# A nanobody on the helices and strands of a DUF4124 protein

The surface covered by this nanobody is made of two helices and a pair of short strands with their adjoining loops, and it mixes small nonpolar patches with long charged side chains. It belongs to a DUF4124 domain-containing protein from Comamonas kerstersii, and the sequence shown may be just one domain of that protein. All structures and outcomes here are computational, predicted by a model rather than measured in an assay.

Target sequence: MQAAPETSAPDQDKAREAAQRKAEEDERKKHEARQAEVRRSNCQRARAMQASLQSGALHAYVNEKGERGLMTDAQRQAELQRTQAAIKDNCR

Starting nanobody: EVQLVESGGGLVQAGGSLRLSCVASGITSGLLGMAWYRQPPGNERDWVATIFFLTENYADSVKGRFTVSRDNAKNTLYLQMNSLEPEDTATYYCWDVGSDIWGQGTLVTVSS

The predicted pose of the binder on its target:
């Protein structure tokens, strides 16, 4: 039969602060979800790139001097290495 | 079929910045690379930058000033151009490495 204390200005401040913390937590969760979606998309793209590079198909490529040509074996291996790293970083 | 449409060109003063866009249709995954080239008035088309998956390469004349990037959700390639100089004046073209298709170009004029 004990009544709760009447609401006062300090209690309204505590309620406002609690609402702000909840809003911040909700925003953090949304940010984490967006990051997870980015990783999933990167994973799918990295696996597709790996398959393309491993297929043995001829690829047009532009080297570091801006010269167009067919991708060399060295360039293919370098891109495969980067692609494999991206898979490790994003497909877990 | 692949189609590329550049936009974002215009007149800008030296020292300024501009961002070009290249919207691609018909490219489903972005598996292959894309590049930016430019053709200064009265000159041949020069390479500017290439993005292949996660690998970016730049011509020496634009390193540190230009940044290529891609938004796969929008099928759009970007070229952020900072610290522009009059010698950057050119028609800028995007190029899809896999299809060997060029866009129509967008004119950038940098005044001194």
């Amino acid at each position: 039969m004990q009544a709760a204390p009447e609401t006062s200005a300090p209690d309204q401040d505590k309620a406002r602060e609690a609402a702000q913390r909840k809003a911040e937590e909700d925003e953090r969760k949304k940010h984490e979800a967006r990051q997870a979606e980015v990783r999933r998309s990167n994973c799918q793209r990295a696996r597709a790139m790996q398959a393309s590079l491993q297929s043995g198909a001829l690829h047009a490529y532009v080297n570091e001097k801006g010269e167009r040509g067919l991708m060399t074996d060295a360039q293919r291996q370098a891109e495969l290495q980067r692609t494999q790293a991206a898979i490790k970083d994003n497909c877990r | 079929e692949v189609q590329l449409v550049e936009s974002g060109g215009g007149l800008v003063q030296a020292g300024g910045s501009l961002r070009l866009s290249c919207v691609a249709s018909g490219i489903t995954s972005g598996l292959l690379g894309m590049a930016w080239y430019r053709q200064p008035p009265g000159n041949e088309r020069d390479w500017v930058a290439t993005i292949f998956f996660l690998t970016e390469n730049y011509a020496d004349s634009v390193k540190g000033r230009f940044t290529v990037s891609r938004d796969n959700a929008k099928n759009t390639l970007y070229l952020q151009m900072n610290s522009l100089e009059p010698e950057d004046t050119a028609t800028y073209y995007c190029w899809d490495v896999g299809s060997d298709i060029w866009g129509q170009g967008t004119l950038v004029t940098v005044s001194s």

Residues are numbered sequentially along each chain, not by an antibody scheme. The target's helices present Asn42, Arg45, Ala46 and Met49 on one side and Glu79, Arg82, Thr83 and Ala86 on the other. Its strands contribute Ala60, Tyr61, Val62, Gly66 and Arg68, with His59 and Met71 in nearby loops. The nanobody's CDR1 and CDR2 reach the helices and the neighboring groups, while CDR3 and part of the framework lie over the strands.

Each variant is compared with the parent sequence, meaning the best design up to that point. All replacements are in the binder.

## The strands and the polar rim

T50I replaces a CDR2 threonine that rests against the target's Val62. The variant is disfavored by the calculation. No reliable pose emerges, so its contacts cannot be read. Isoleucine seems a natural partner for valine, but it is larger than threonine and may not fit here.

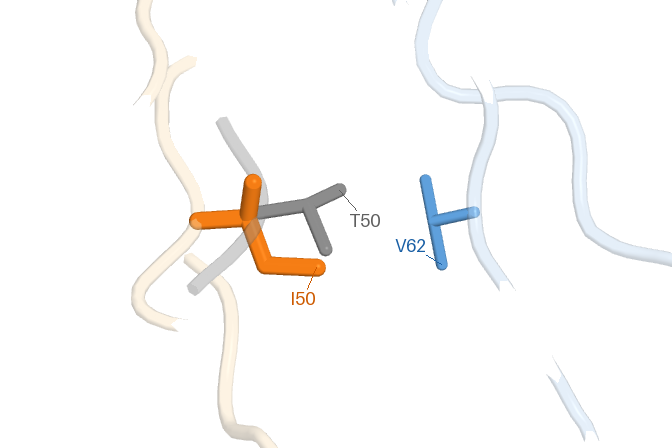
T50I beside the target's Val62, with the old side chain in gray, the new one in orange and target residues in blue. The close-ups each come from a single predicted structure, whose polar contacts are dashed; a bond that most other predictions lack is treated as absent in the text.

G33N adds a side chain in CDR1, where glycine has no lasting contact with the target. Predicted affinity increases, and this variant becomes the parent sequence. Asn33 forms a hydrogen bond to the backbone of the target's Ala60. Elsewhere, binder Tyr37 bonds to the backbone of target Gly66 and the backbone of binder Val97 bonds to target Arg68, although binder Asn57 leaves target Glu64. An exposed strand offers unpaired backbone groups, and an amide that satisfies one probably helps seat the binder along it.

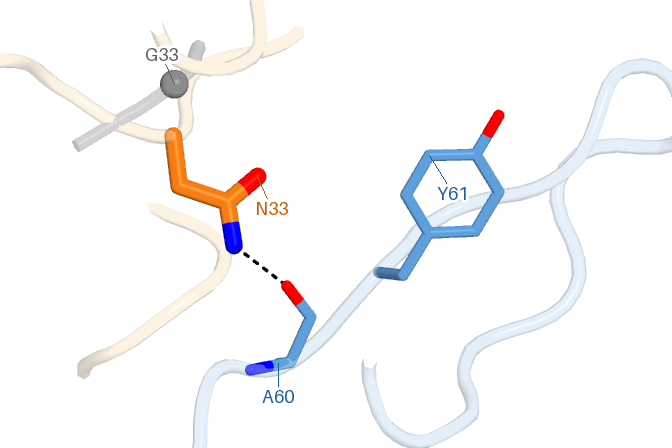
G33N with the target's Ala60 and Tyr61.

T55S removes a methyl group from a CDR2 residue that is hydrogen-bonded to the target's Glu79 and Arg82. Predicted affinity is essentially unchanged, and the parent keeps threonine. Serine preserves both bonds and also lies against Arg82, which suggests that the shared hydroxyl matters more than the methyl.

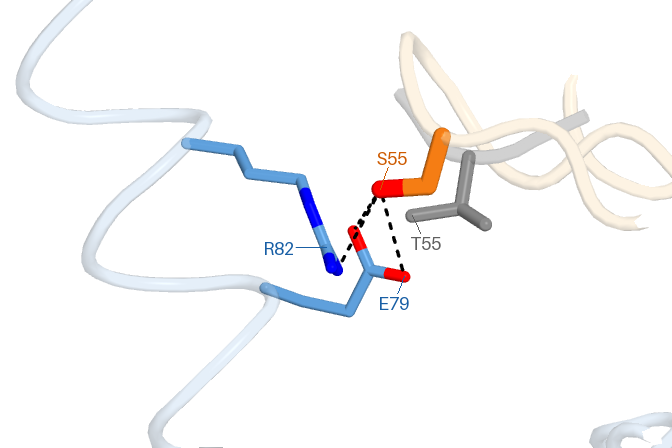
T55S with the target's Glu79 and Arg82.

N57S shortens a CDR2 residue that, in this parent, no longer touches the target consistently. The calculation is indifferent to the change, which is not retained. Serine finds no regular partner either, so the position appears to contribute little. Farther away, binder Asn72 loses contact with target Arg45, and binder Arg70 comes close to that like-charged residue.

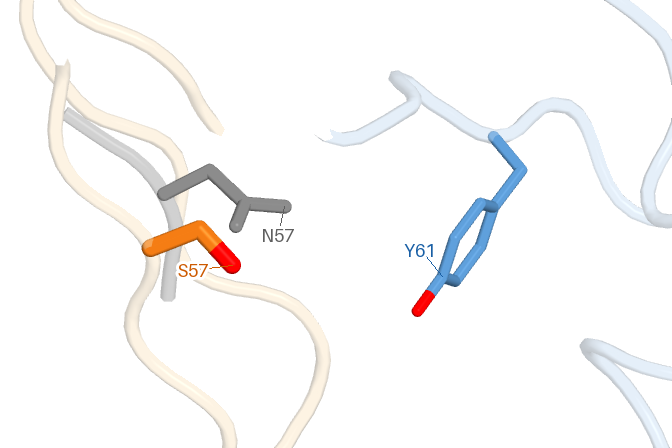
N57S with the target's Tyr61.

## CDR1 and CDR2 along the helical face

N33A/F52L alters both the asparagine bonded to the target's Ala60 backbone and a CDR2 phenylalanine that contacts target His59, Tyr61, Met71 and Glu79. Together the replacements are predicted to weaken binding. Ala33 has no persistent partner, Leu52 reaches only Tyr61, and binder Thr55 loses its bond to target Arg82. Either the missing amide or the missing ring could be responsible, and this variant cannot separate them.

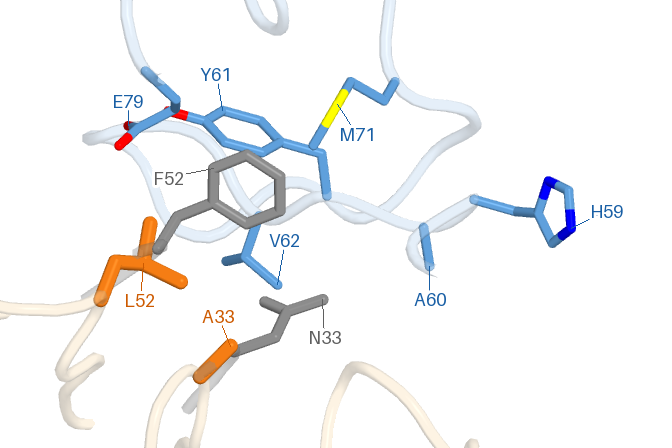
N33A/F52L with the target's His59, Ala60, Tyr61, Val62, Met71 and Glu79.

F53L/L54F exchanges two neighbors in CDR2. In the parent, Phe53 leans on the target's Met49, and Leu54 only grazes target Arg82 and Ala86. The exchange is favored by the calculation, and both replacements pass into the parent sequence. Leu53 now meets target Arg45, Ala46, Met49 and Thr83, while Phe54 settles against Asn42 and Ala86. Binder Thr55 gives up its bond to Arg82, and binder Val97 loses its hold on Arg68. Leucine may nestle between the helices more easily while the ring spans them farther along, though the gain can be assigned only to the pair.

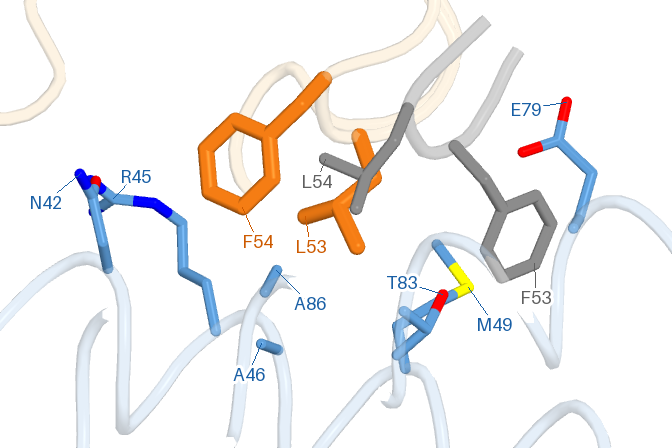
F53L/L54F with the target's Asn42, Arg45, Ala46, Met49, Thr83 and Ala86.

L32M/L53K replaces two binder leucines. Leu32 in CDR1 touches the target's Arg45 and Met49, and Leu53 touches those residues along with Ala46 and Thr83. Predicted affinity decreases sharply, and the calculation cannot place the binder with confidence. A lysine in a largely nonpolar site beside Arg45 is a plausible cause, since it would be costly to bury and repelled by the arginine. A contribution from methionine cannot be excluded.

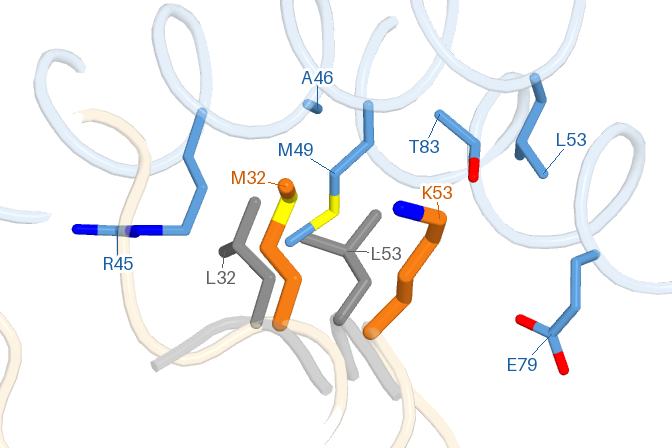
L32M/L53K with the target's Arg45, Ala46, Met49 and Thr83.

F54H puts a smaller, more polar ring in place of the phenylalanine lying against the target's Asn42 and Ala86. This replacement is strongly disfavored by the calculation. His54 merely brushes Ala86, and a restored bond from the binder's Val97 backbone to target Arg68 does not compensate. The site seems to need a broad nonpolar face, which imidazole supplies poorly.

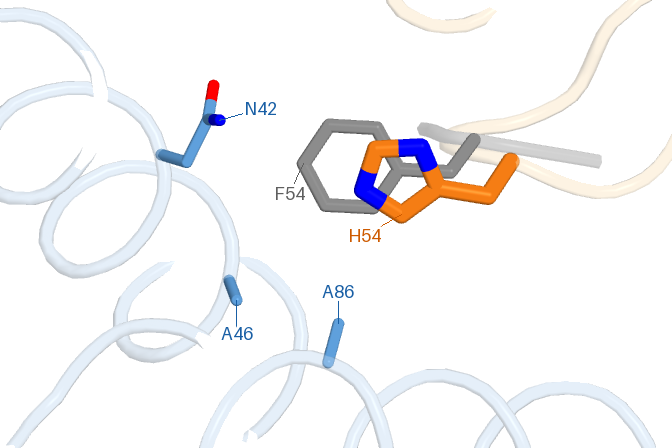
F54H with the target's Asn42, Ala46 and Ala86.

F52L, now on its own, changes the residue that contacts the target's Met49, Tyr61, Met71 and Glu79 in this parent. It is predicted to weaken binding greatly. Leucine retains Met49, Tyr61 and Glu79 but falls short of Met71, and the nearby binder Thr55 loses both its bond to Glu79 and its contact with Arg82. The phenyl ring probably fills a space that leucine cannot, and may steady the surrounding loop as it does so.

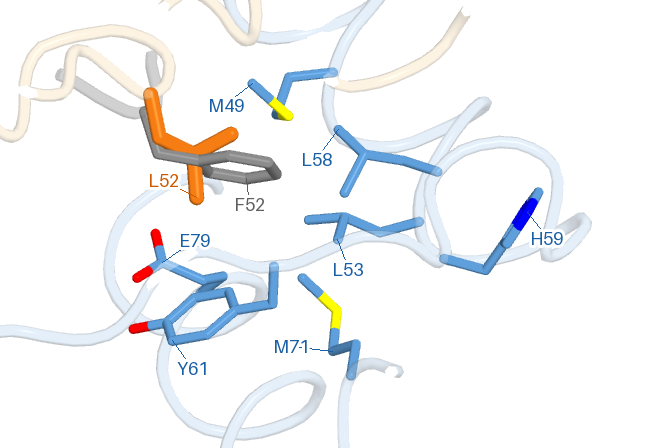
F52L with the target's Met49, His59, Tyr61, Met71 and Glu79.

## Around the target's Met49 and Arg68

L32Y introduces a phenol where the CDR1 leucine sits against the target's Arg45 and Met49. The replacement is predicted to strengthen binding and joins the parent sequence. Tyr32 keeps Met49 and extends to target His59, both lying against it and forming a hydrogen bond with it. Binder Phe52 also gains His59 and binder Phe54 gains Ala46, while binder Leu53 draws away from Arg45 and Ala46. Tyrosine likely suits this spot because it offers a ring to the methionine and a polar tip to the histidine.

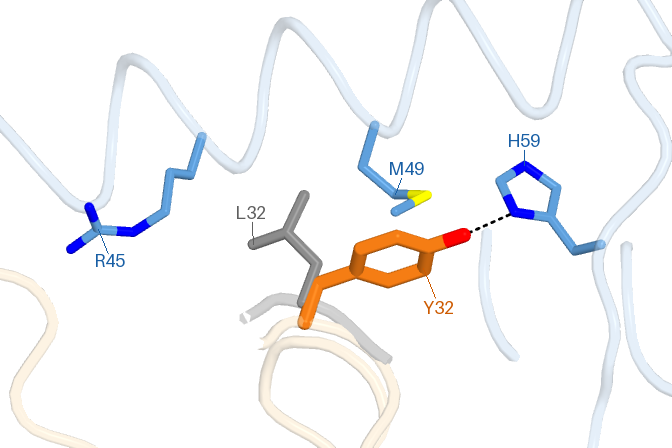
L32Y with the target's Arg45, Met49 and His59.

L53I moves the branch point of a CDR2 side chain whose remaining partner is the target's Met49. Predicted affinity decreases, so leucine stays. Ile53 still touches Met49 and adds Arg45, so the contacts do not explain the loss. Branching next to the backbone may suit the shape of the loop less well.

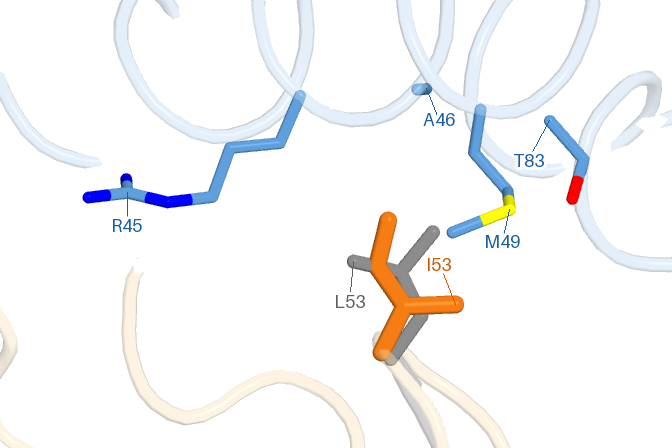
L53I with the target's Arg45, Ala46, Met49 and Thr83.

W95F reduces the size of a CDR3 ring that lies against the target's Arg68. The calculation neither favors nor disfavors it, and tryptophan is kept. Phe95 maintains the contact, while binder Asp100 gains a salt bridge to Arg68 and binder Trp47 regains target Val62. Either aromatic face appears adequate beside the arginine, and the extra contacts bring no net predicted benefit.

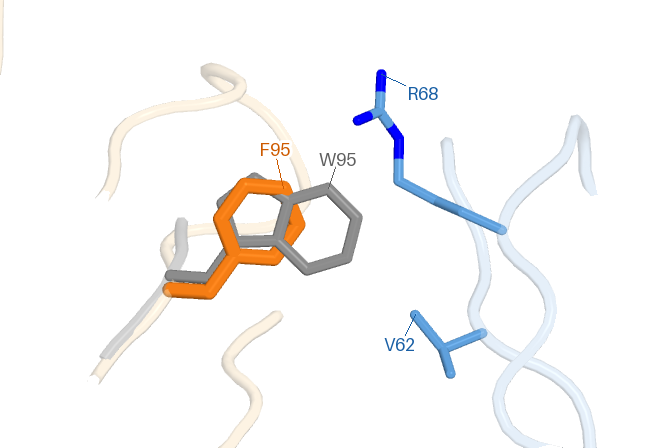
W95F with the target's Val62 and Arg68.

N33T/G98W changes the CDR1 asparagine bonded to the target's Ala60 backbone, together with a CDR3 glycine that only skims target Ala60 and Arg68. Predicted affinity decreases steeply. Trp98 makes extensive contact with the target's Met49, Ser52, Leu53, His59 and Met71, but Thr33 loses the backbone bond and does little more than graze Met49. Binder Tyr32 and Phe52 both lose His59. The indole may be displacing well-fitted neighbors, although its effect cannot be separated from the loss of asparagine.

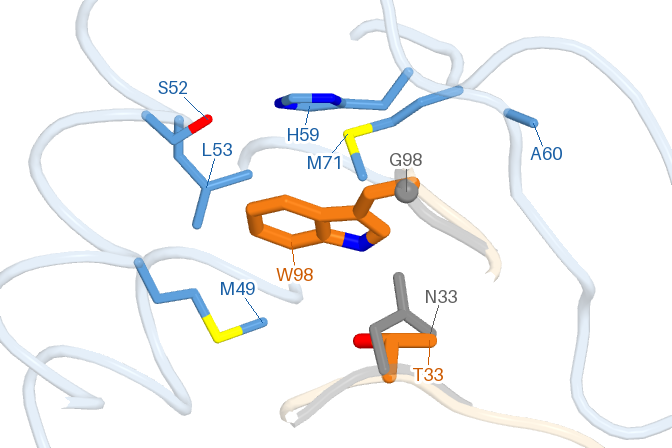
N33T/G98W, with the old binder laid onto the new pose, beside the target's Met49, Ser52, Leu53, His59, Ala60 and Met71.

## CDR2 from the strands to the helices

T50V/F54L replaces the threonine next to the target's Val62 and the phenylalanine that now covers target Asn42, Ala46 and Ala86. The combination is heavily disfavored by the calculation. Val50, similar in shape to threonine, keeps its contact with Val62. Leu54 makes only glancing contact with Asn42, Arg45, Ala86 and Asn90, and binder Asn72 loses a hydrogen bond to target Arg45. These changes point toward position 54, without clearing the valine.

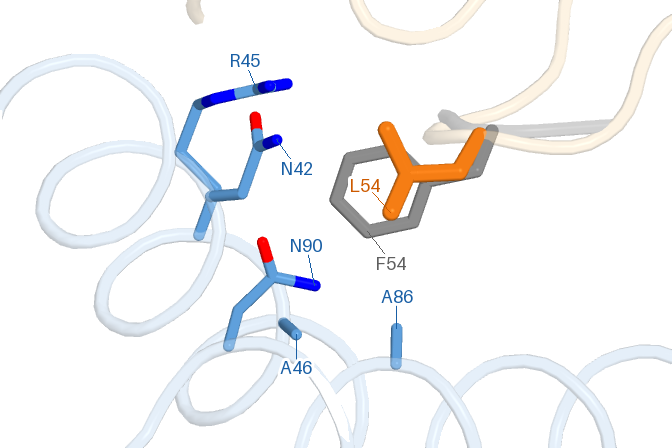
F54L with the target's Asn42, Arg45, Ala46, Ala86 and Asn90.

F54L alone removes the same ring from the target's Asn42, Ala46 and Ala86 while leaving Thr50 in place. It is predicted to weaken binding substantially. Leucine holds only Asn42, and the bond from binder Asn72 to Arg45 again disappears. This replacement is therefore enough to produce a large loss, and the effect of T50V remains unknown. Taken with F54H, the result suggests that the site needs both the breadth and the nonpolar character of phenylalanine.

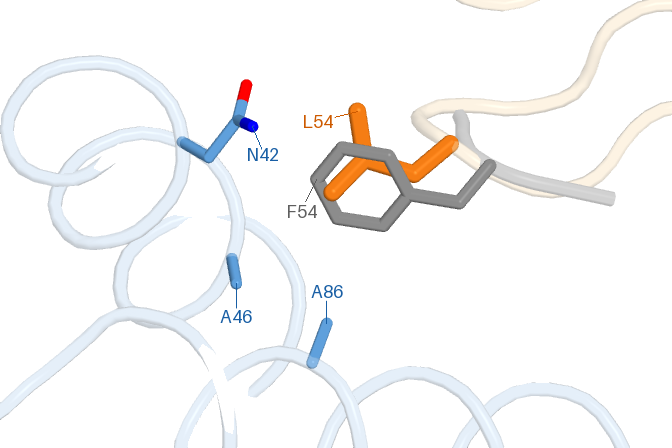
F54L with the target's Asn42, Ala46 and Ala86.

F52L returns in the parent containing Tyr32, where the phenylalanine touches the target's Met49, His59, Tyr61, Met71 and Glu79. Predicted affinity decreases by a wide margin. Leu52 misses His59 and Met71, binder Tyr32 loses His59 as well, and binder Tyr37 loses its bond to the target's Gly66 backbone. Every variant with leucine here lacks the Met71 contact, which supports the view that the ring fills this pocket and helps position its neighbors.

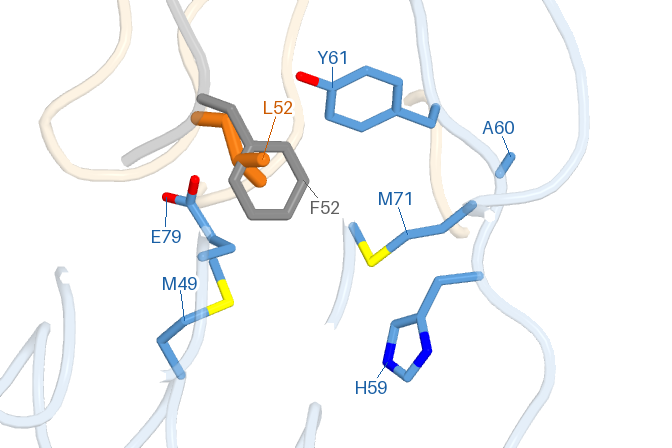
F52L with the target's Met49, His59, Tyr61, Met71 and Glu79.

## The interface as a whole

The best design carries L32Y/G33N/F53L/L54F. Its predicted affinity is far above that of the starting nanobody, and its modelled interface is moderately confident.

Final sequence: EVQLVESGGGLVQAGGSLRLSCVASGITSGLYNMAWYRQPPGNERDWVATIFLFTENYADSVKGRFTVSRDNAKNTLYLQMNSLEPEDTATYYCWDVGSDIWGQGTLVTVSS

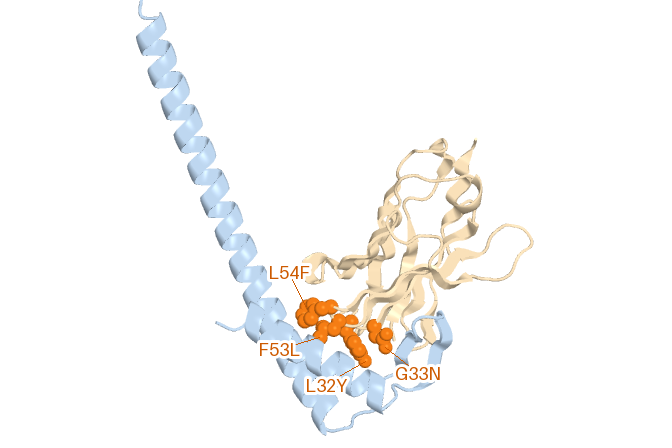
The whole final complex, with the target in pale blue, the binder in pale orange and the side chains that differ from the start as orange spheres.

The predictions favor a cluster of aromatic binder residues, supported by well-placed hydrogen bonds. Phe52 fills the pocket formed by the target's Met49, His59, Tyr61, Met71 and Glu79, and Phe54 spans the helices at Asn42, Ala46 and Ala86. Tyr32 links target Met49 to His59, while Asn33 supplies an amide for the backbone of Ala60. Between the two phenylalanines, leucine is preferred to isoleucine against Met49.

The periphery is more permissive. Threonine and serine serve equally at binder position 55 beside target Glu79 and Arg82, as do tryptophan and phenylalanine at 95 beside Arg68, and asparagine and serine at 57.

The calculations argue against leucine at binder positions 52 and 54, histidine at 54 and isoleucine at 50. Lysine at 53, tryptophan at 98 and the removal of Asn33 also merit caution, though each appears only alongside another replacement. On this surface, predicted binding appears to depend more on preserving the fit of the aromatic cluster than on adding contacts around it.